# Interface edits in a minibinder designed against an AmmeMemoRadiSam system radical SAM enzyme

The target is a bacterial AmmeMemoRadiSam system radical SAM enzyme.

Target sequence: MRHEAWLYEAYPDGRVRCHLCGHHCWISEGKEGVCRVRKNVGGSLYTLSYGQIISQHIDPIEKKPLYHFYPGTTAYSIATLGCNFRCRWCQNWQISQIEHGQRLVADREVTPEQIVAAAQYAGSRSIAYTYTEPTIFFEYAYDTARLAHTAGLANVYVTNGYMNEDMLSVFRPYLDAANVDLKAFRDKTYQRYVGARLQPVLDSLVRMKQLGIWLEVTTLVIPGLNDDPGELRDVATFVARELGPDTPWHISRFFPTYQTTDWPSTPVKTLQQAREIGLEEGLHYVYVGNVLEPGSNDTACPNCGRTLIRRYGYAVSVDGIQEGCCVDCGTIVAGVGMTAGSGRN

Starting binder sequence: MKFNFRKLSEEEMEKILDEFERVAKKLESKGEVLPLQDYGFIFLLIVFALSGIKPPVEDGKRLYEELLKFFKERGKSPRDREGYRQFLKKYFS

Predicted complex (target, then binder):
Amino acid sequence: MRHEAWLYEAYPDGRVRCHLCGHHCWISEGKEGVCRVRKNVGGSLYTLSYGQIISQHIDPIEKKPLYHFYPGTTAYSIATLGCNFRCRWCQNWQISQIEHGQRLVADREVTPEQIVAAAQYAGSRSIAYTYTEPTIFFEYAYDTARLAHTAGLANVYVTNGYMNEDMLSVFRPYLDAANVDLKAFRDKTYQRYVGARLQPVLDSLVRMKQLGIWLEVTTLVIPGLNDDPGELRDVATFVARELGPDTPWHISRFFPTYQTTDWPSTPVKTLQQAREIGLEEGLHYVYVGNVLEPGSNDTACPNCGRTLIRRYGYAVSVDGIQEGCCVDCGTIVAGVGMTAGSGRN
Amino acid sequence: MKFNFRKLSEEEMEKILDEFERVAKKLESKGEVLPLQDYGFIFLLIVFALSGIKPPVEDGKRLYEELLKFFKERGKSPRDREGYRQFLKKYFS
């Protein structure tokens, strides 16, 4: 089925200007945008990915990562093909890095109603739009999220954050939380290794915070690229000051993949240094992913140090929180659904 | 591959195996089906948490790789309790 895209302008010369994400592509008749899934047909922009679901999984919410959003629940995770970034280290490159004109997977679409029904059957608390870049399948995500909202399901994004402000304004009634990748704090790094710009990601983060969307930020620390202590401090300072000290910062370990198979994995000492920097800059919740270090993923009370949530990978025990507060000192624990054993499932 | 870890008693090994099964059951009751990579990672976190062993960084990485290899070569399920027991006996006896 043909699906006209939203958030574009058509021009008399037959071009369109896409305003969905930070690229603002000019797209000539018969061509696609950077994302490869938004095509100008007859002077109108069409999304090629609507209902073209290539991945469906029941994931722990912690795998997004979202540690302060209904901990211990699952998210019904979905993706379509394509991405608006060209990261050389993409963990999902087979489905995110498609070519212009590449035939998409199937003629039959999965409807938004089918996704919501599957999430309900799975007993998930939320639907996650993830694995590739959900920004580029916005129309489908919007229709699905609206129905999910009506059904009492939360909606979460796992995203690179390269979004237009208008997209966020339209989506805001149905978007409950996001994990956003802040991949570097140098615009040259974004241009050279990602194929994008830094500032639109920063603007989206601030805008999501202003709109009341629950945010958690992930930085994949890559040796020789973004692991300079000064750059890591700039990230931590931005998160603490612009998004607030209760915004969780996830520091993730790099493993070689895609176009970077000859790059080294991140030393654990570098990850530990990044964590220390985050705490020094006033962040209350800093997590280190992809390391075998017991306690590195636990949530501690920022006031008294009490372990609030113990984590073995994605398995959690919420023992230190009562009615959203630390059981020892009464400090409010930041997040959504931060209660022991509570929930709509 | 050889590591210099302290020996674990039979009682310690059984406690580790019991805790891993409890954690895995809790995940599966929520509809999760996880691959060996995730279960192996969770298992080793439990081993180090309950034993108090703090391995050098590279030894933890190598042990994880050995665990994945151990299960793959033997065709063992990521939930095979006896597989995990044999692994503990190989590297912590």

None of these binders has been made or assayed, and all structures and binding effects are computed predictions.

## The second and third binder helices

The first candidate changes binder Ala49 to Lys. The alanine, in the second helix, rests against target Pro294 and Tyr312. Predicted binding is weaker, and the starting design remains the incumbent. The complex cannot be modelled reliably, but a charged side chain plausibly suits these two rings poorly.

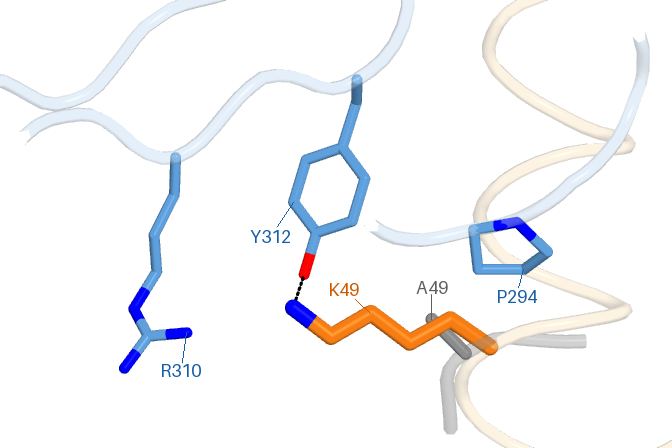
Ala49 to Lys is shown near target Pro294, Arg310 and Tyr312, with the old side chain in gray, the new one in orange and target residues in blue. These views use one predicted model apiece and draw its polar contacts as dashes; the description keeps to bonds found in a majority of the models.

In the third helix, Lys61 to Asp replaces a positive residue lying close to the similarly charged target Arg253. This candidate ranks far higher and becomes the incumbent. Asp61 forms a salt bridge with that arginine, so the gain probably comes from turning repulsion into attraction.

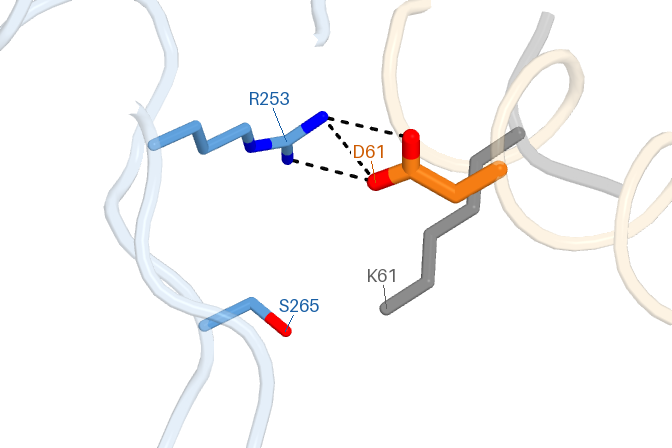
Lys61 to Asp is shown with target Arg253 and Ser265.

## The connecting loop and the surrounding helices

Gly31 to Asn, in the loop after the first helix, is paired with Asp38 to Val in the second helix. The glycine grazes target Ile58, while the aspartate forms a salt bridge with target Lys63 and lies against Tyr314. The result is expected to be a far weaker binder than the incumbent. Asn31 only brushes target Ile58 and Asp59, and Val38 has no stable contact. The binder shifts, and its loop loses contact with target Pro60 and Thr74. The missing salt bridge is a likely cause, although the loop edit may contribute.

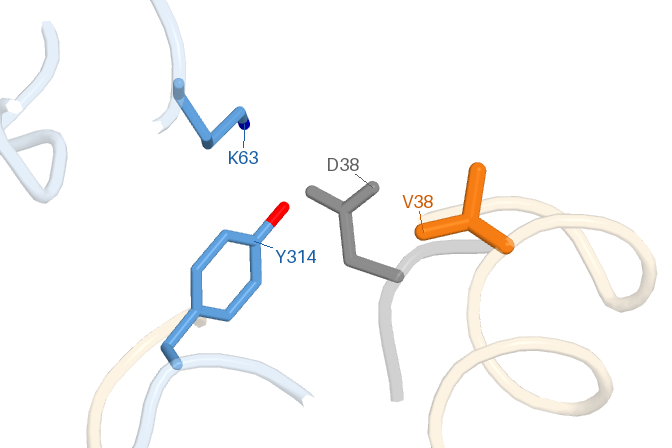
Asp38 to Val appears beside target Lys63 and Tyr314.

The next candidate combines Lys30 to Tyr with Gly60 to Leu. Lys30, in the first helix, hydrogen-bonds to the backbone of target Gly72 and touches Thr74 and Asn345; binder Gly60, in the third helix, just reaches target Leu292. The pair ranks far lower and is dropped. No trustworthy arrangement of the complex emerges, so a lost hydrogen bond and crowding by the new leucine remain conjectures.

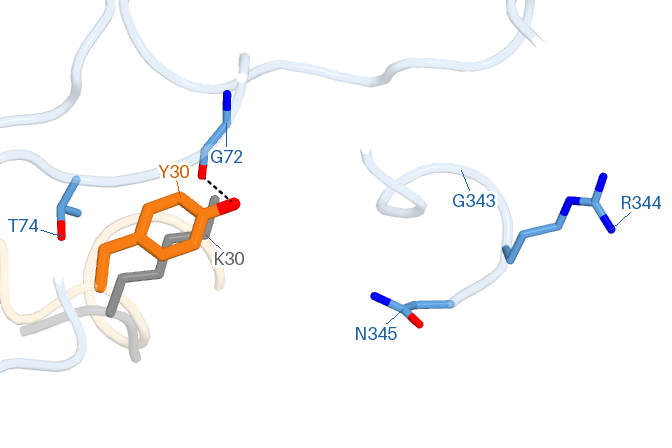
Lys30 to Tyr is drawn with target residues including Gly72, Thr74 and Asn345.

Leu44 to Trp and Ile46 to Trp alter second-helix residues that contact target Leu292 and Tyr312, respectively. Predicted binding is far weaker than the incumbent's. The binder's placement is again uncertain. One or both indole rings may be too large for spaces that accommodate aliphatic side chains.

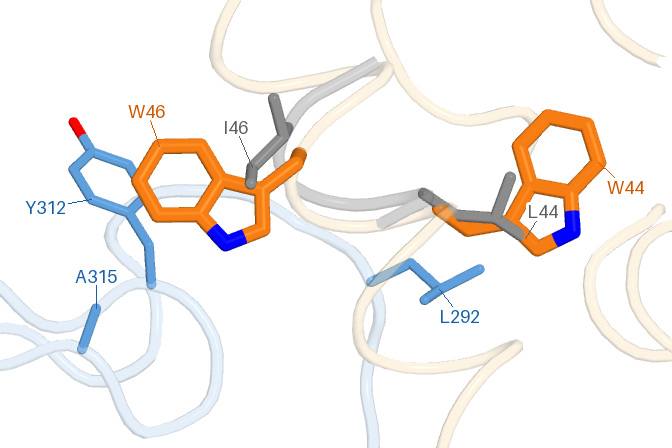
Leu44 to Trp and Ile46 to Trp are shown with target Leu292, Tyr312 and Ala315.

Glu32 to Val comes with Gly60 to Ala. The loop glutamate lies against target Ile58, Asp59, Pro60 and Thr74, and the glycine makes marginal contact with target Leu292. This candidate is expected to be a far stronger binder, and both edits are carried forward. Val32 rests on target Pro60, and binder Ala60 and Tyr64 both meet target Leu292. Binder Val23 gains target Ala315, while binder Leu34 trades target Pro60 for Tyr314. Removing a negative charge near target Asp59 and filling a small gap with a methyl group could both help, but their effects are not separated.

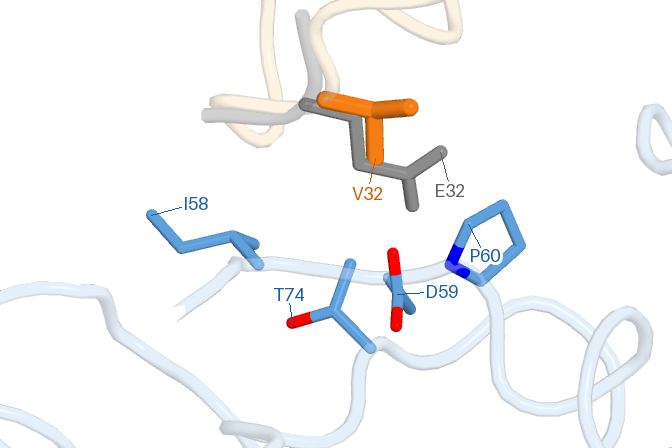
Glu32 to Val appears with target Ile58, Asp59, Pro60 and Thr74.

Val32 to Tyr and Ile46 to Phe introduce rings where the incumbent touches target Pro60 and Tyr312, respectively. The candidate ranks lower. Tyr32 spreads across target Ile58, Asp59, Pro60 and Thr74, and Phe46 retains target Tyr312. However, binder Glu19, Lys26 and Leu27 lose their respective contacts with target Tyr312, Val316 and Ala315, suggesting that the added bulk displaces the first helix.

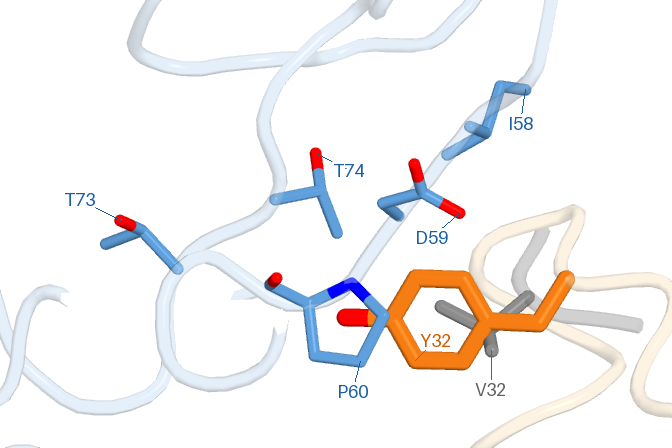
Val32 to Tyr is drawn among target Ile58, Asp59, Pro60, Thr73 and Thr74.

Lys30 to Arg is combined with Asp61 to Lys. In the incumbent, Lys30 bonds to the backbone of target Gly72 and touches Thr74, while Asp61 pairs with target Arg253. Predicted binding weakens, and neither edit is kept. Arg30 preserves the hydrogen bond but loses target Thr74, and several other first-helix contacts disappear. Lys61 again places a positive charge by target Arg253, the likelier cause given the earlier single edit there.

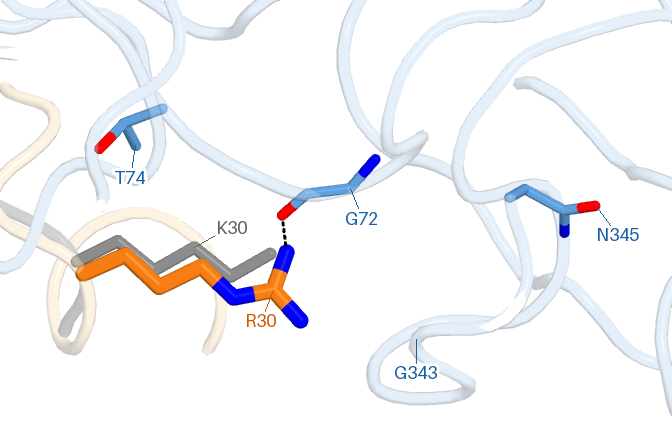
Lys30 to Arg is shown with target Gly72, Thr74, Gly343 and Asn345.

## The first helix and the adjoining loop

Leu27 to Ile changes a first-helix contact with target Ala315, and the accompanying Leu50 to Pro changes a second-helix residue that skims target Tyr312. This design ranks below the incumbent. Ile27 adds target Tyr314 and binder Val32 reaches target Ile58, but Pro50 holds no lasting contact. Binder Val23 and Leu45 also lose target Ala315 and Tyr312, respectively. Proline lacks a backbone amide hydrogen and may distort the helix, though the branched isoleucine could also be responsible.

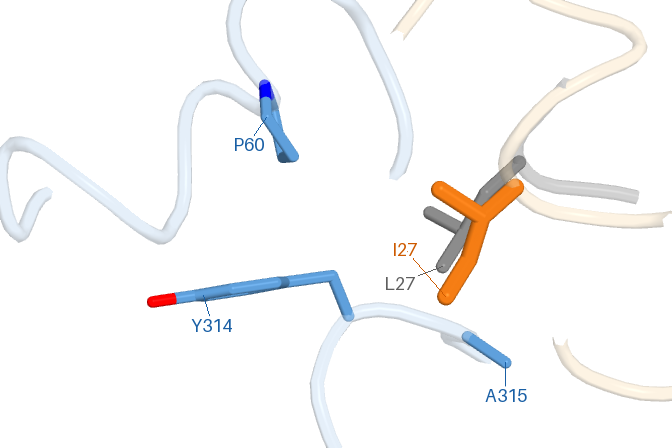
Leu27 to Ile appears with target Pro60, Tyr314 and Ala315.

Leu27 to Phe revisits the contact with target Ala315, together with Arg79 to Thr at a loop position that has no consistent target partner. Predicted binding is stronger, making this the new incumbent. Phe27 spans target Pro60, Tyr314 and Ala315, and binder Val32 adds target Ile58, although binder Glu19 and Lys26 lose target Tyr312 and Val316, respectively. Thr79 still does not engage the target. A better fit of the ring to this largely nonpolar patch is plausible, but neither edit is tested alone.

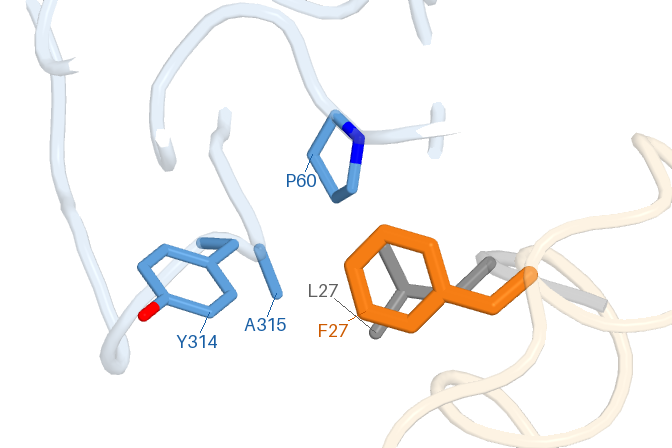
Leu27 to Phe appears with target Pro60, Tyr314 and Ala315.

Lys26 to Asn is paired with Gly31 to Trp. The lysine now hydrogen-bonds to the backbone of target Arg344 and touches Asn345, and the glycine lightly contacts target Ile58. The ranking is essentially unchanged, so the incumbent stays. Asn26 keeps only target Asn345, whereas Trp31 reaches target Ile58, Tyr121 and Ala122. The new contacts may offset the lost bond, or neither may matter much.

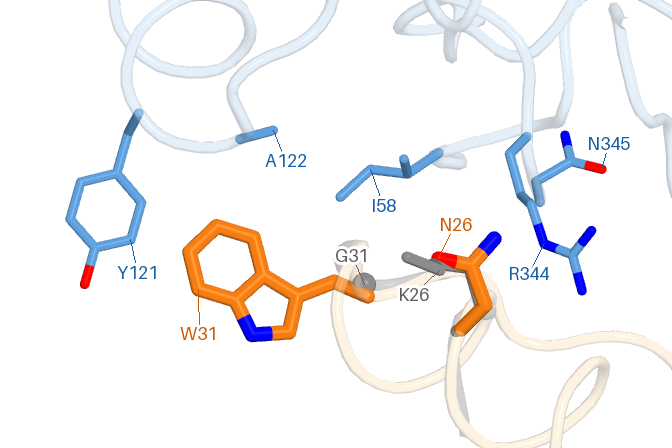
Lys26 to Asn and Gly31 to Trp are drawn with target Ile58, Tyr121, Ala122, Arg344 and Asn345.

Phe27 to Leu and Val32 to Ile alter two residues that share target Pro60. The phenylalanine also covers target Tyr314 and Ala315, and the valine target Ile58. A weaker binder is expected, and the edits are discarded. Leu27 retains only target Tyr314, while Ile32 touches target Pro60 and Thr74. This is consistent with a benefit from the aromatic ring, without excluding a cost from isoleucine.

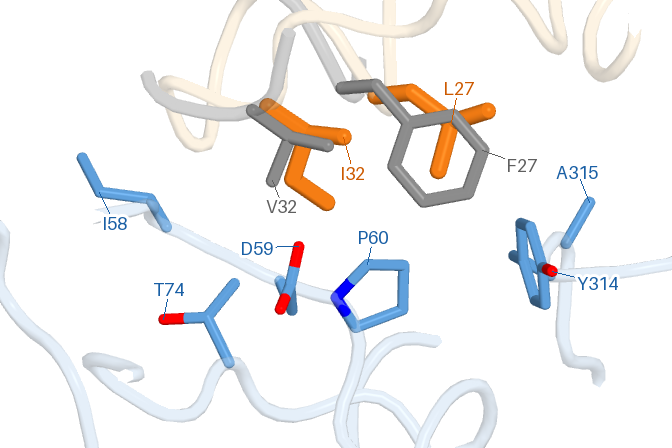
Phe27 to Leu and Val32 to Ile are shown with target Ile58, Asp59, Pro60, Thr74, Tyr314 and Ala315.

## The target surfaces around Tyr314, Val268 and Pro294

Leu34 to Trp changes a loop residue lying against target Pro60 and Tyr314. It comes with Asp38 to Trp, which replaces the partner of target Lys63 and Tyr314. The candidate ranks far below the incumbent. Both tryptophans keep the same neighbors, and binder Glu19 regains target Tyr312, but the salt bridge is gone. Nonpolar contact with the lysine apparently does not substitute for charge pairing, though bulk at either position may also hurt.

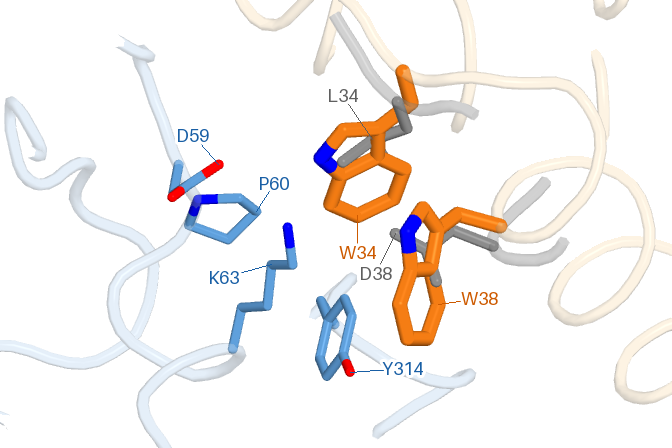
Leu34 to Trp and Asp38 to Trp appear beside target Asp59, Pro60, Lys63 and Tyr314.

Leu34 to Gly edits the same contact with target Pro60 and Tyr314, alongside Val57 to Leu, where the third helix meets target Val268. Predicted binding is far weaker, and the incumbent stands. Leu57 extends to target Arg253 and Val291, but Gly34 makes no persistent contact and binder Val32 loses target Pro60. Glycine probably removes a hydrophobic anchor and loosens the loop, although a penalty from Leu57 cannot be excluded.

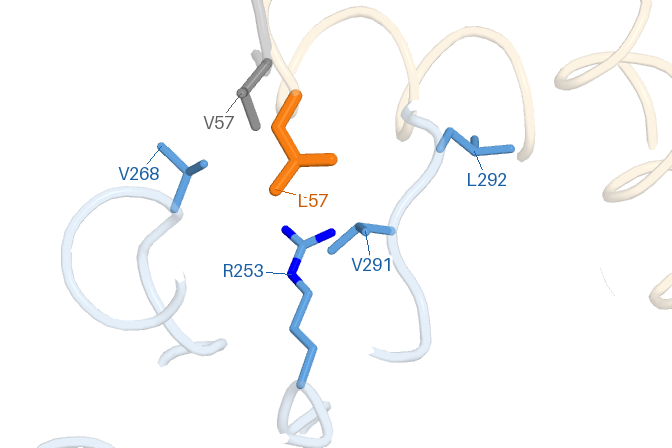
Val57 to Leu is drawn with target Arg253, Val268, Val291 and Leu292.

Lys26 to Ser and Ala49 to Met replace a lysine that contacts target Arg344 and Asn345 and an alanine set against target Pro294 and Tyr312. The candidate ranks about level with the incumbent, which is retained. Ser26 has no stable partner, Met49 keeps only target Pro294, and binder Glu19 gains a hydrogen bond to target Tyr312. Tolerance of methionine suggests that charge, more than length, disfavors lysine at binder position 49.

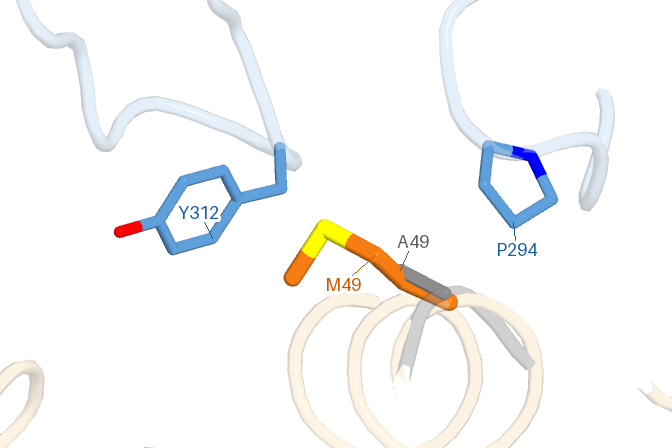
Ala49 to Met is shown with target Pro294 and Tyr312.

## The whole interface

The best design carries Leu27 to Phe, Glu32 to Val, Gly60 to Ala, Lys61 to Asp and Arg79 to Thr, and it ranks far higher than the start.

Its sequence is: MKFNFRKLSEEEMEKILDEFERVAKKFESKGVVLPLQDYGFIFLLIVFALSGIKPPVEDADRLYEELLKFFKERGKSPTDREGYRQFLKKYFS

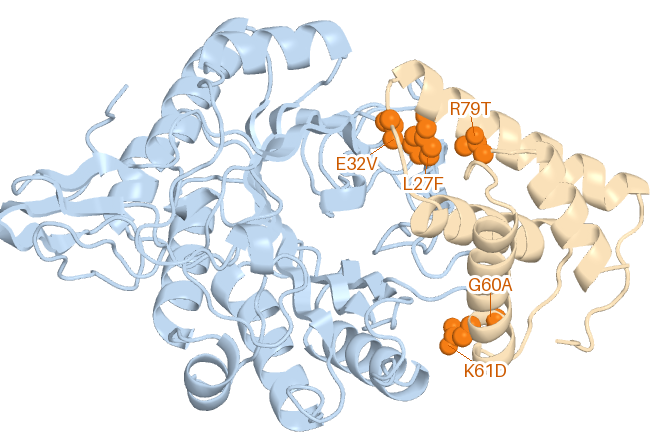
The whole final complex is shown with the target in pale blue, the binder in pale orange and side chains that differ from the start as orange spheres.

The predictions favor acidic residues at binder positions 61 and 38, facing target Arg253 and Lys63, with only the former isolated by a single edit. Around target Pro60, Tyr314 and Ala315, paired edits favor a nonpolar binder cluster of Phe27, Val32 and Leu34. Binder Phe41, Leu44, Leu45, Ile46, Phe48 and Ala49 cover the target surface around Leu292, Pro294 and Tyr312, supported by the binder's small Ala60 and aromatic Tyr64. Binder Val57 adds a nonpolar contact and Lys30 a hydrogen bond to the target backbone, while positions 26 and 31 appear permissive.

The predictions disfavor lysine at binder positions 49 and 61. Less certainly, because the edits come in pairs, they argue against large rings at 30, 32, 44 and 46, leucine at 60, glycine or tryptophan at 34, proline at 50, and loss of the negative charge at 38.